The target is the molybdopterin synthase sulfur carrier subunit from Ruficoccus amylovorans.

Target sequence: MKQIKILYFGQLRQARGLAEETVNTPAETLAELFTLQSASHGLTLASRHLKMARNDEFCPPAEALCDGDTVAFLPPVCGG

Starting nanobody, numbered sequentially along the chain: QVKLEESGGGLVQAGGSLRLSCAASGSTSGLDYMGWFRQAPGKEREFVADIDLAEDETYYADSVKGRFTIYRDNYKNTVYLQMNSLKPEDTAVYYCNAQDDFSVKMYWGQGTQVTVSS

In silico complex, binder last:
Amino acid sequence: MKQIKILYFGQLRQARGLAEETVNTPAETLAELFTLQSASHGLTLASRHLKMARNDEFCPPAEALCDGDTVAFLPPVCGG
Amino acid sequence: QVKLEESGGGLVQAGGSLRLSCAASGSTSGLDYMGWFRQAPGKEREFVADIDLAEDETYYADSVKGRFTIYRDNYKNTVYLQMNSLKPEDTAVYYCNAQDDFSVKMYWGQGTQVTVSS
Repeated sequence: MKQIKILYFGQLRQARGLAEETVNTPAETLAELFTLQSASHGLTLASRHLKMARNDEFCPPAEALCDGDTVAFLPPVCGG
Repeated sequence: QVKLEESGGGLVQAGGSLRLSCAASGSTSGLDYMGWFRQAPGKEREFVADIDLAEDETYYADSVKGRFTIYRDNYKNTVYLQMNSLKPEDTAVYYCNAQDDFSVKMYWGQGTQVTVSS
């Protein structure tokens, strides 16, 4: 279990109801963490459309998590 | 780099109205969203409303739909929250939030107290 601070950007704030939270998670990658959070909270955006950042730097979704990391999930900013 | 200053809070009776303001200063041209969160004693800081600055689209928590309206004044880099039909359960500290996706930064104001008496 790792302690991770999660920042929700854009529409994920409305979907989660929070801008940030701290979780204890078994997830090994940023993508896996988002999958678990989506399952727990009904977040409907597919992870392939998200930008992800670890400790304020954009990274691939497959990047490994370390205990104490801050992770950001940033959906695409686009209108229809 | 971005400073947010809230104003407009206060004490109001149930059924009353207040308008909150959030003025953004500094490097504001990169902001993608601005909005409002609130925190009551013993609760998490929860989403209230926000506005997508590129599309001018607004979003509301279910608990405030139909009662609160968020809008902006591009001339002043200011976002407003018009709160009507206030209820005691709306009592909280209201925080302005702004996000810059490119820099992966989010900014918070210091908060403004809204108290709704029954």

All structures and binding outcomes here are computer predictions, not measurements.

Does pairing Val104Ile with Met106Gln in the binder's CDR3 weaken binding? Yes, it is predicted to. Ile104 keeps valine's contacts with the target's Phe9, Ala53 and Phe58 and adds target Glu57 and Leu74. Gln106 hydrogen-bonds to the target's Tyr8 backbone but gives up methionine's packing on Leu7 and Ala19. That lost nonpolar contact may be the cost, though the mutations are not tested apart. The starting design remains the template, the best design so far, on which each variant is built.

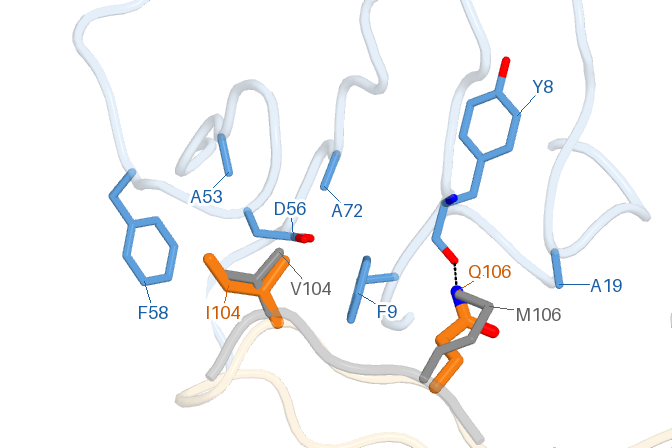
Val104Ile and Met106Gln near target Tyr8, Phe9 and Phe58, with old side chains gray, new ones orange and target residues blue. The close-ups each come from a single predicted structure, whose polar contacts are dashed; the text follows the consensus of the predictions, so the two can differ.

If the Tyr33Glu, Asp50Gly and Val104Thr variant were made, would it lose its grip on the target? Yes, its predicted grip loosens greatly, and no reliable complex emerges. In the template, CDR1's Tyr33 lies against target Gly10 and Arg13, while CDR2's Asp50 forms a salt bridge with Arg13 and a hydrogen bond with Gln14. Glycine can make neither side-chain bond, and threonine brings a hydroxyl to the nonpolar patch around target Phe9. Any of the three changes could be responsible.

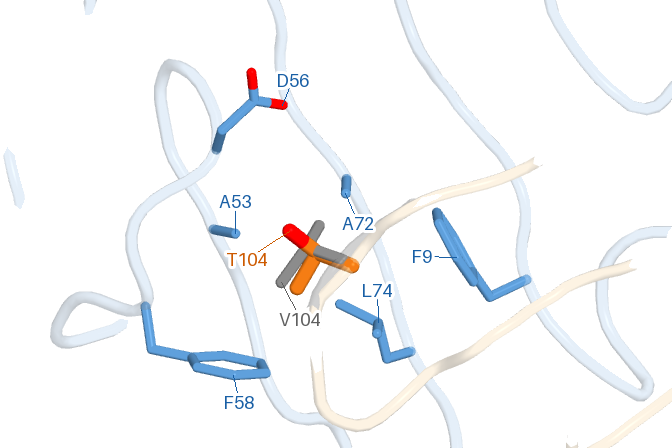
Val104Thr laid onto the template's pose, near target Phe9, Ala53 and Leu74.

Would Asp101Glu, Phe102Glu and Met106Tyr together be a step backward for this binder? Yes, modelled binding worsens. Glu101 still rests on target Leu74, and position 102 still only grazes Phe58. Tyr106 keeps methionine's packing and adds hydrogen bonds to the target backbone at Tyr8 and Ala19. The contacts do not explain the decline, although extra negative charge beside a nonpolar surface may contribute.

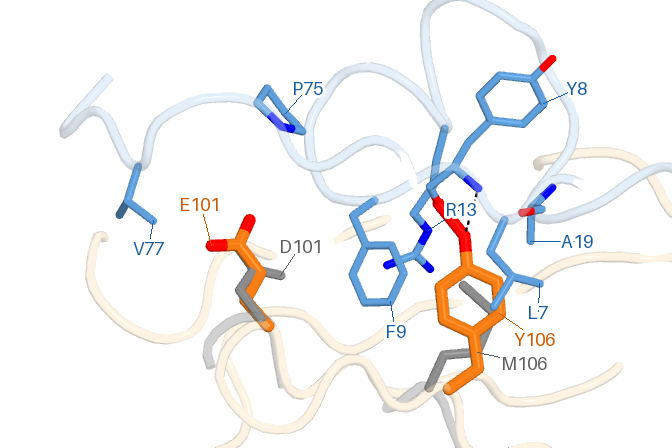
Met106Tyr and Asp101Glu with target Leu7, Tyr8, Phe9, Ala19 and Val77.

Does the Asp52Glu and Asn97Lys variant bind more tightly than the template? No, predicted binding is far weaker, and the binder finds no convincing position. Asp52 in CDR2 only brushes target Val77, whereas Asn97 in CDR3 hydrogen-bonds to Arg13 on a target helix. Lysine would put a positive charge beside that arginine, making it the likelier culprit.

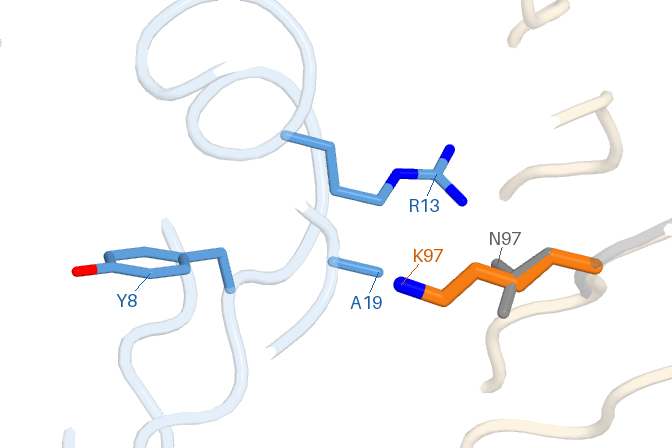
Asn97Lys laid onto the template's pose, near target Tyr8, Arg13 and Ala19.

Does combining Tyr33Thr, Asn97Phe and Phe102Ile weaken binding? Yes, severely in the prediction, which leaves the binding arrangement uncertain. Phe102 is peripheral, but the other two residues both meet target Arg13 in the template. Threonine is much smaller than the tyrosine ring, and phenylalanine cannot replace asparagine's hydrogen bond, so the arginine probably loses support twice over.

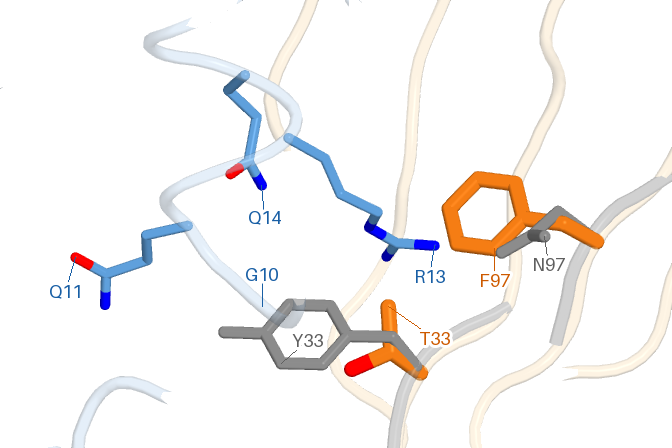
Tyr33Thr and Asn97Phe laid onto the template's pose, near target Gly10, Arg13 and Gln14.

Would a Tyr59Trp variant lose its grip? Yes, its grip is expected to loosen. Tryptophan at this CDR2 position still packs against target Gln14 and also reaches Gly80, but the binder's Asp50 loses its hydrogen bond to Gln14. The larger ring seems to gain a contact at the price of unsettling a polar one nearby.

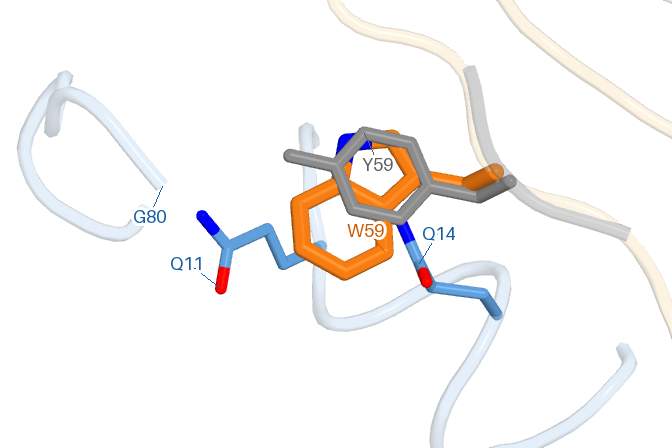
Tyr59Trp with target Gln11, Gln14 and Gly80.

Would Tyr33Trp, Asp50Asn and Asp52Gly set the binder back? Yes, computed binding worsens. Trp33 keeps contact with target Gly10 but not Arg13, and Gly52 touches nothing consistently. Asn50 hydrogen-bonds to Arg13 and Gln14, yet a neutral amide cannot form aspartate's salt bridge. A weaker hold on the arginine is a plausible explanation.

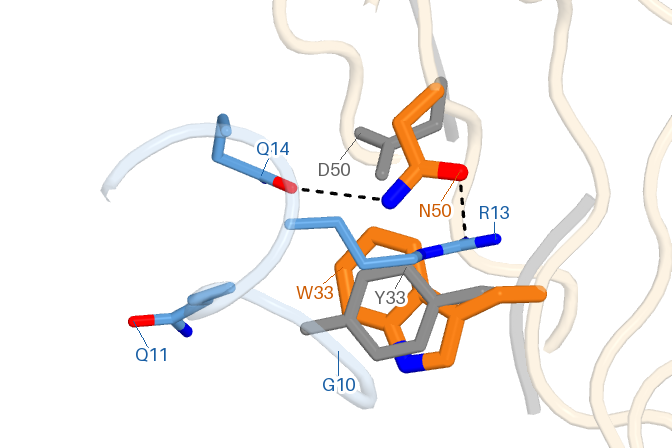
Asp50Asn and Tyr33Trp with target Gly10, Arg13 and Gln14.

Does the Asp52Leu variant bind more tightly than the template? Yes, it is predicted to bind much more tightly. Aspartate only skims Val77 in the target's C-terminal tail, while leucine lightly touches both Val77 and Cys78. The binder's Met106 also picks up target Tyr8. These changes are small for so large a gain, which may come from replacing a charge with a compact nonpolar group beside a greasy stretch of the target. Leu52 joins the template.

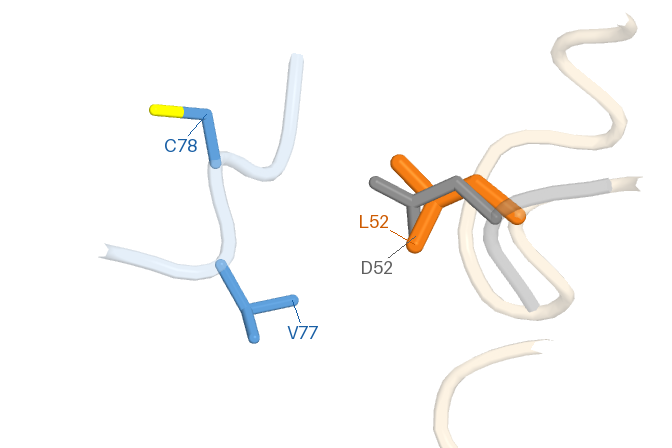
Asp52Leu with target Val77 and Cys78.

Does Tyr59Ile weaken binding? Yes, according to the prediction. Isoleucine still lies against target Gln14, and the binder's framework Phe47 gains contact with Arg13. However, Asp50 loses both its packing on Arg13 and its hydrogen bond to Gln14, and Met106 leaves target Leu7. With tryptophan also unfavorable here, tyrosine seems to be the shape that best accommodates Asp50's contacts.

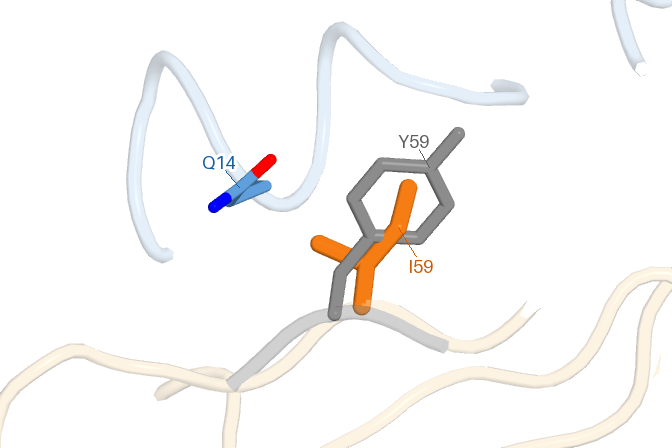
Tyr59Ile with target Gln14.

With Tyr33Phe, Gly35Ser and Tyr59Trp, would the binder's hold loosen? Yes, it loosens in the model. Phe33 touches target Gly10 and Arg13, where the current template's tyrosine touches only Gly10. Ser35 in CDR1 turns a glancing contact with Arg13 into a hydrogen bond, and Trp59 stays on Gln14, but Asp50 no longer packs on Arg13. Tyr59Trp is unfavorable alone and may outweigh the added contacts.

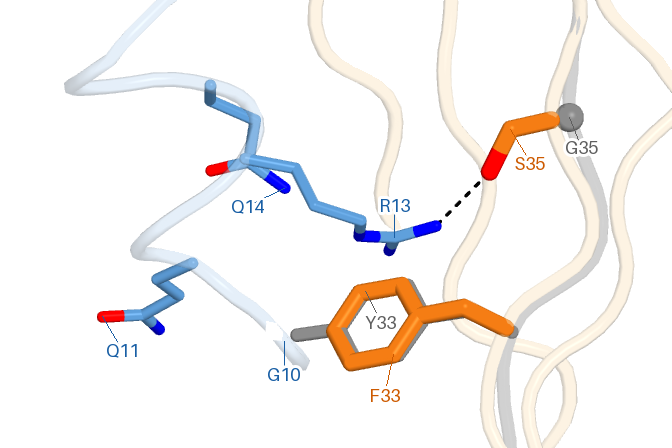
Tyr33Phe and Gly35Ser with target Gly10, Arg13 and Gln14.

Would Asp32Leu, Tyr33Ile and Val104Tyr be a step backward? Yes, a long one in the prediction, with no dependable docking. Asp32 in CDR1 has only a faint contact with target Val77, but Tyr33 covers Gly10 and Val104 nestles among Phe9, Ala53, Phe58 and Leu74. Tyrosine may be too bulky for that hollow, and losing the ring at position 33 may add to the damage.

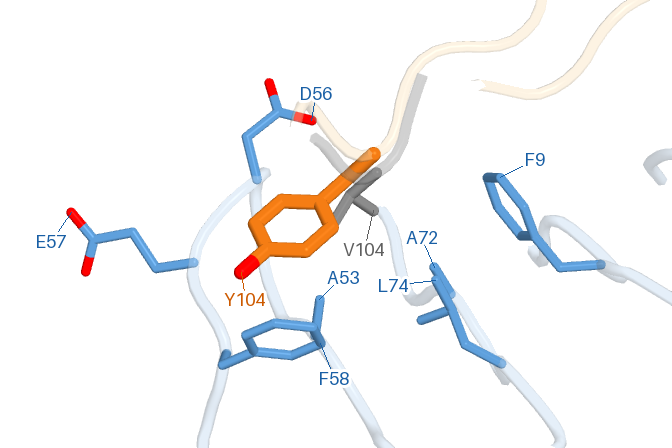
Val104Tyr with target Phe9, Ala53, Phe58 and Leu74.

Does the Asp101Met and Val104Ile variant bind more tightly than the template? Yes, modelled binding is tighter. Aspartate meets only target Leu74 and Val77, whereas methionine also spreads over Phe9, Gly10 and Pro75. Ile104 keeps valine's partners and adds target Glu57. Elsewhere, Tyr33 regains Arg13, and Met106 loses Leu7 and Tyr8.

A flexible, uncharged side chain probably suits this nonpolar surface better than aspartate, though the credit cannot be divided. The result also suggests that Met106Gln was the liability when paired with Val104Ile earlier. Met101 and Ile104 both enter the template.

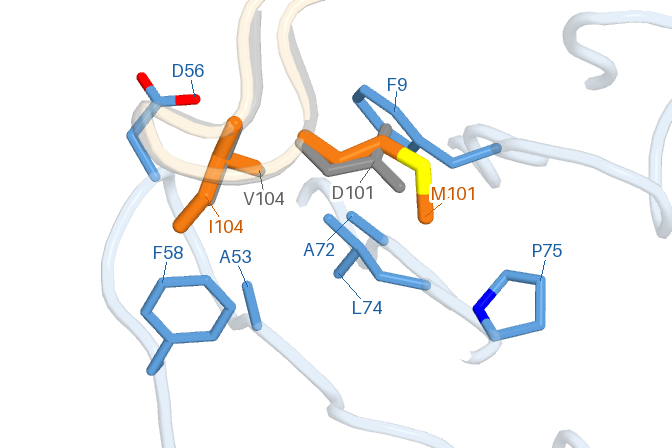
Val104Ile and Asp101Met with target Phe9, Phe58, Leu74 and Pro75.

Do Asp100His, Ile104Phe and Lys105Ala together weaken binding? Yes, the predicted loss is large. His100 gives up a marginal contact with target Phe9, while Ala105 keeps one. Phe104 stays on Ala53, Phe58 and Leu74 and reaches Asp56, but loses target Phe9 and Glu57. Together with the Tyr104 variant, this suggests that an aromatic ring fits the hollow poorly, although neither substitution is tested alone.

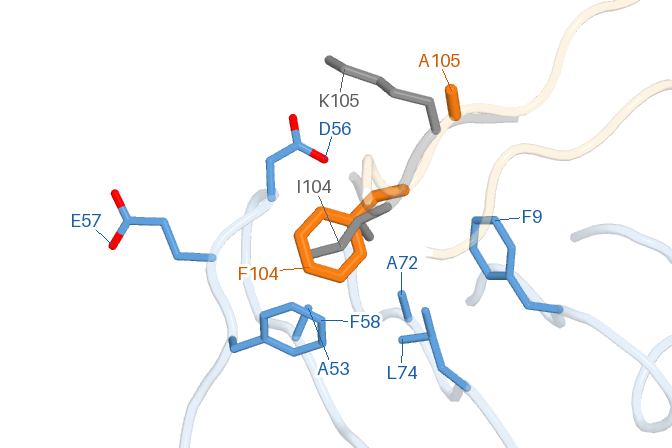
Ile104Phe and Lys105Ala with target Phe9, Ala53, Asp56 and Phe58.

If the binder carried Glu57Ser, Gln99Asp and Asp100Asn, would it lose its grip? No, its grip is predicted to tighten. The binder's position 57 makes no lasting contact before or after, and position 100 still just brushes target Phe9. Asp99 in CDR3 keeps glutamine's packing on Phe9 and Arg13 and its bond to the Gly10 backbone. It loses the bond to the Tyr8 backbone but turns a hydrogen bond with Arg13 into a salt bridge, while Tyr33 slips off that arginine.

A second acidic partner for Arg13 is the most apparent explanation, though removing the other two charges may also help. All three mutations are carried forward.

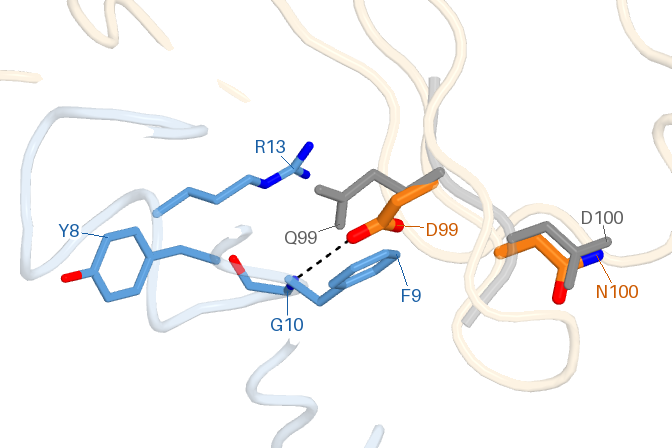
Gln99Asp and Asp100Asn with target Tyr8, Phe9, Gly10 and Arg13.

Would Tyr33Arg, Asp50Asn and Asp99Glu move the binder backward? Yes, computed binding worsens sharply. Glu99 preserves aspartate's contacts, and Arg33 stays on target Gly10 while adding hydrogen bonds to the backbone of Val77 and Gly80. Asn50, however, loses the salt bridge to Arg13 and the bond to Gln14, and Met101 leaves Gly10. Removing an acid while adding a positive charge near the target's arginine probably costs more than the new bonds repay.

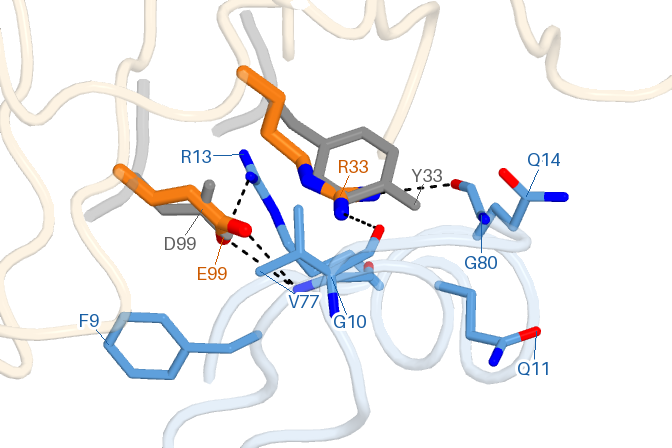
Tyr33Arg and Asp99Glu with target Gly10, Arg13, Val77 and Gly80.

Does the Tyr33Leu, Glu55Asp and Phe102Met variant bind more tightly than the template? No, binding is expected to be much weaker. Leu33 keeps target Gly10 and adds Arg13, and Met102 grazes Phe58 as phenylalanine does. Shortening CDR2's Glu55 moves its hydrogen bond from the target's Gly79 backbone to that of Gly80. Nothing in these contacts accounts for so large a drop.

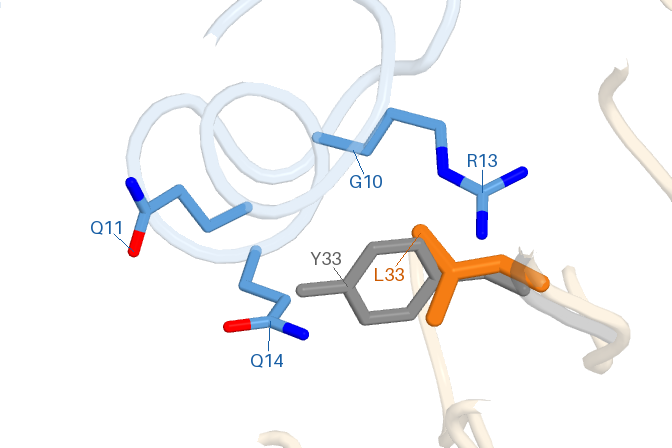
Tyr33Leu with target Gly10, Arg13 and Gln14.

Does Leu52Phe combined with Lys105Tyr weaken binding? Yes, greatly in the prediction. Phe52 packs on target Val77, as leucine does in the current template, and Tyr105 remains at the fringe of Phe9. The contacts leave the result unexplained, but a rigid ring may fit beside the target's tail less well than leucine.

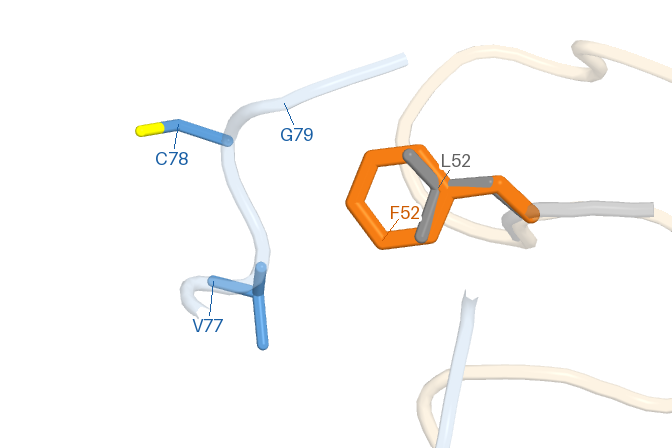
Leu52Phe with target Val77, Cys78 and Gly79.

The best design overall carries Asp52Leu, Glu57Ser, Gln99Asp, Asp100Asn, Asp101Met and Val104Ile. It is predicted to bind far better than the starting nanobody, with a confidently modelled interface.

Final sequence: QVKLEESGGGLVQAGGSLRLSCAASGSTSGLDYMGWFRQAPGKEREFVADILLAEDSTYYADSVKGRFTIYRDNYKNTVYLQMNSLKPEDTAVYYCNADNMFSIKMYWGQGTQVTVSS

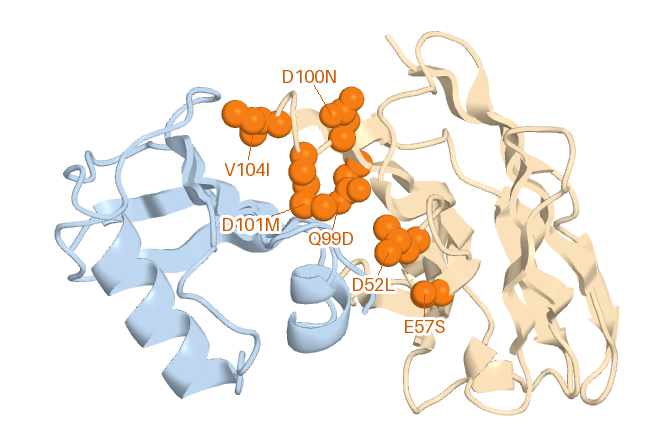
The final complex, with the target pale blue, the binder pale orange and side chains that differ from the start shown as orange spheres.

The predictions favor a binder that surrounds the target's Arg13 with acidic and polar partners: Asp50 and Asp99 for salt bridges, and Asn97 for a hydrogen bond. Asp50 also bonds to target Gln14, against which tyrosine at position 59 does better than tryptophan or isoleucine. Tyr33, over target Gly10, seems worth keeping, since every variant replacing it fares worse, though always alongside other mutations.

On the target's nonpolar surface around Phe9, Ala53, Phe58 and Leu74, the predictions favor hydrophobic, nonaromatic side chains: Met101, Ile104 and Met106. At the target's tail they favor Leu52 against Val77, the one gain traced to a single mutation, while Glu55 bonds to the Gly79 backbone. The binder's framework residues Phe37, Glu44, Phe47 and Trp108, never varied here, cover the target's Gly17 to Ala19 loop.

The changes to avoid, as far as these predictions show, are removing the acid at position 50, adding positive charge near target Arg13, putting aromatic bulk at 104 and placing acidic side chains against the nonpolar surfaces. Extra hydrogen bonds or contacts alone are no assurance of better predicted binding.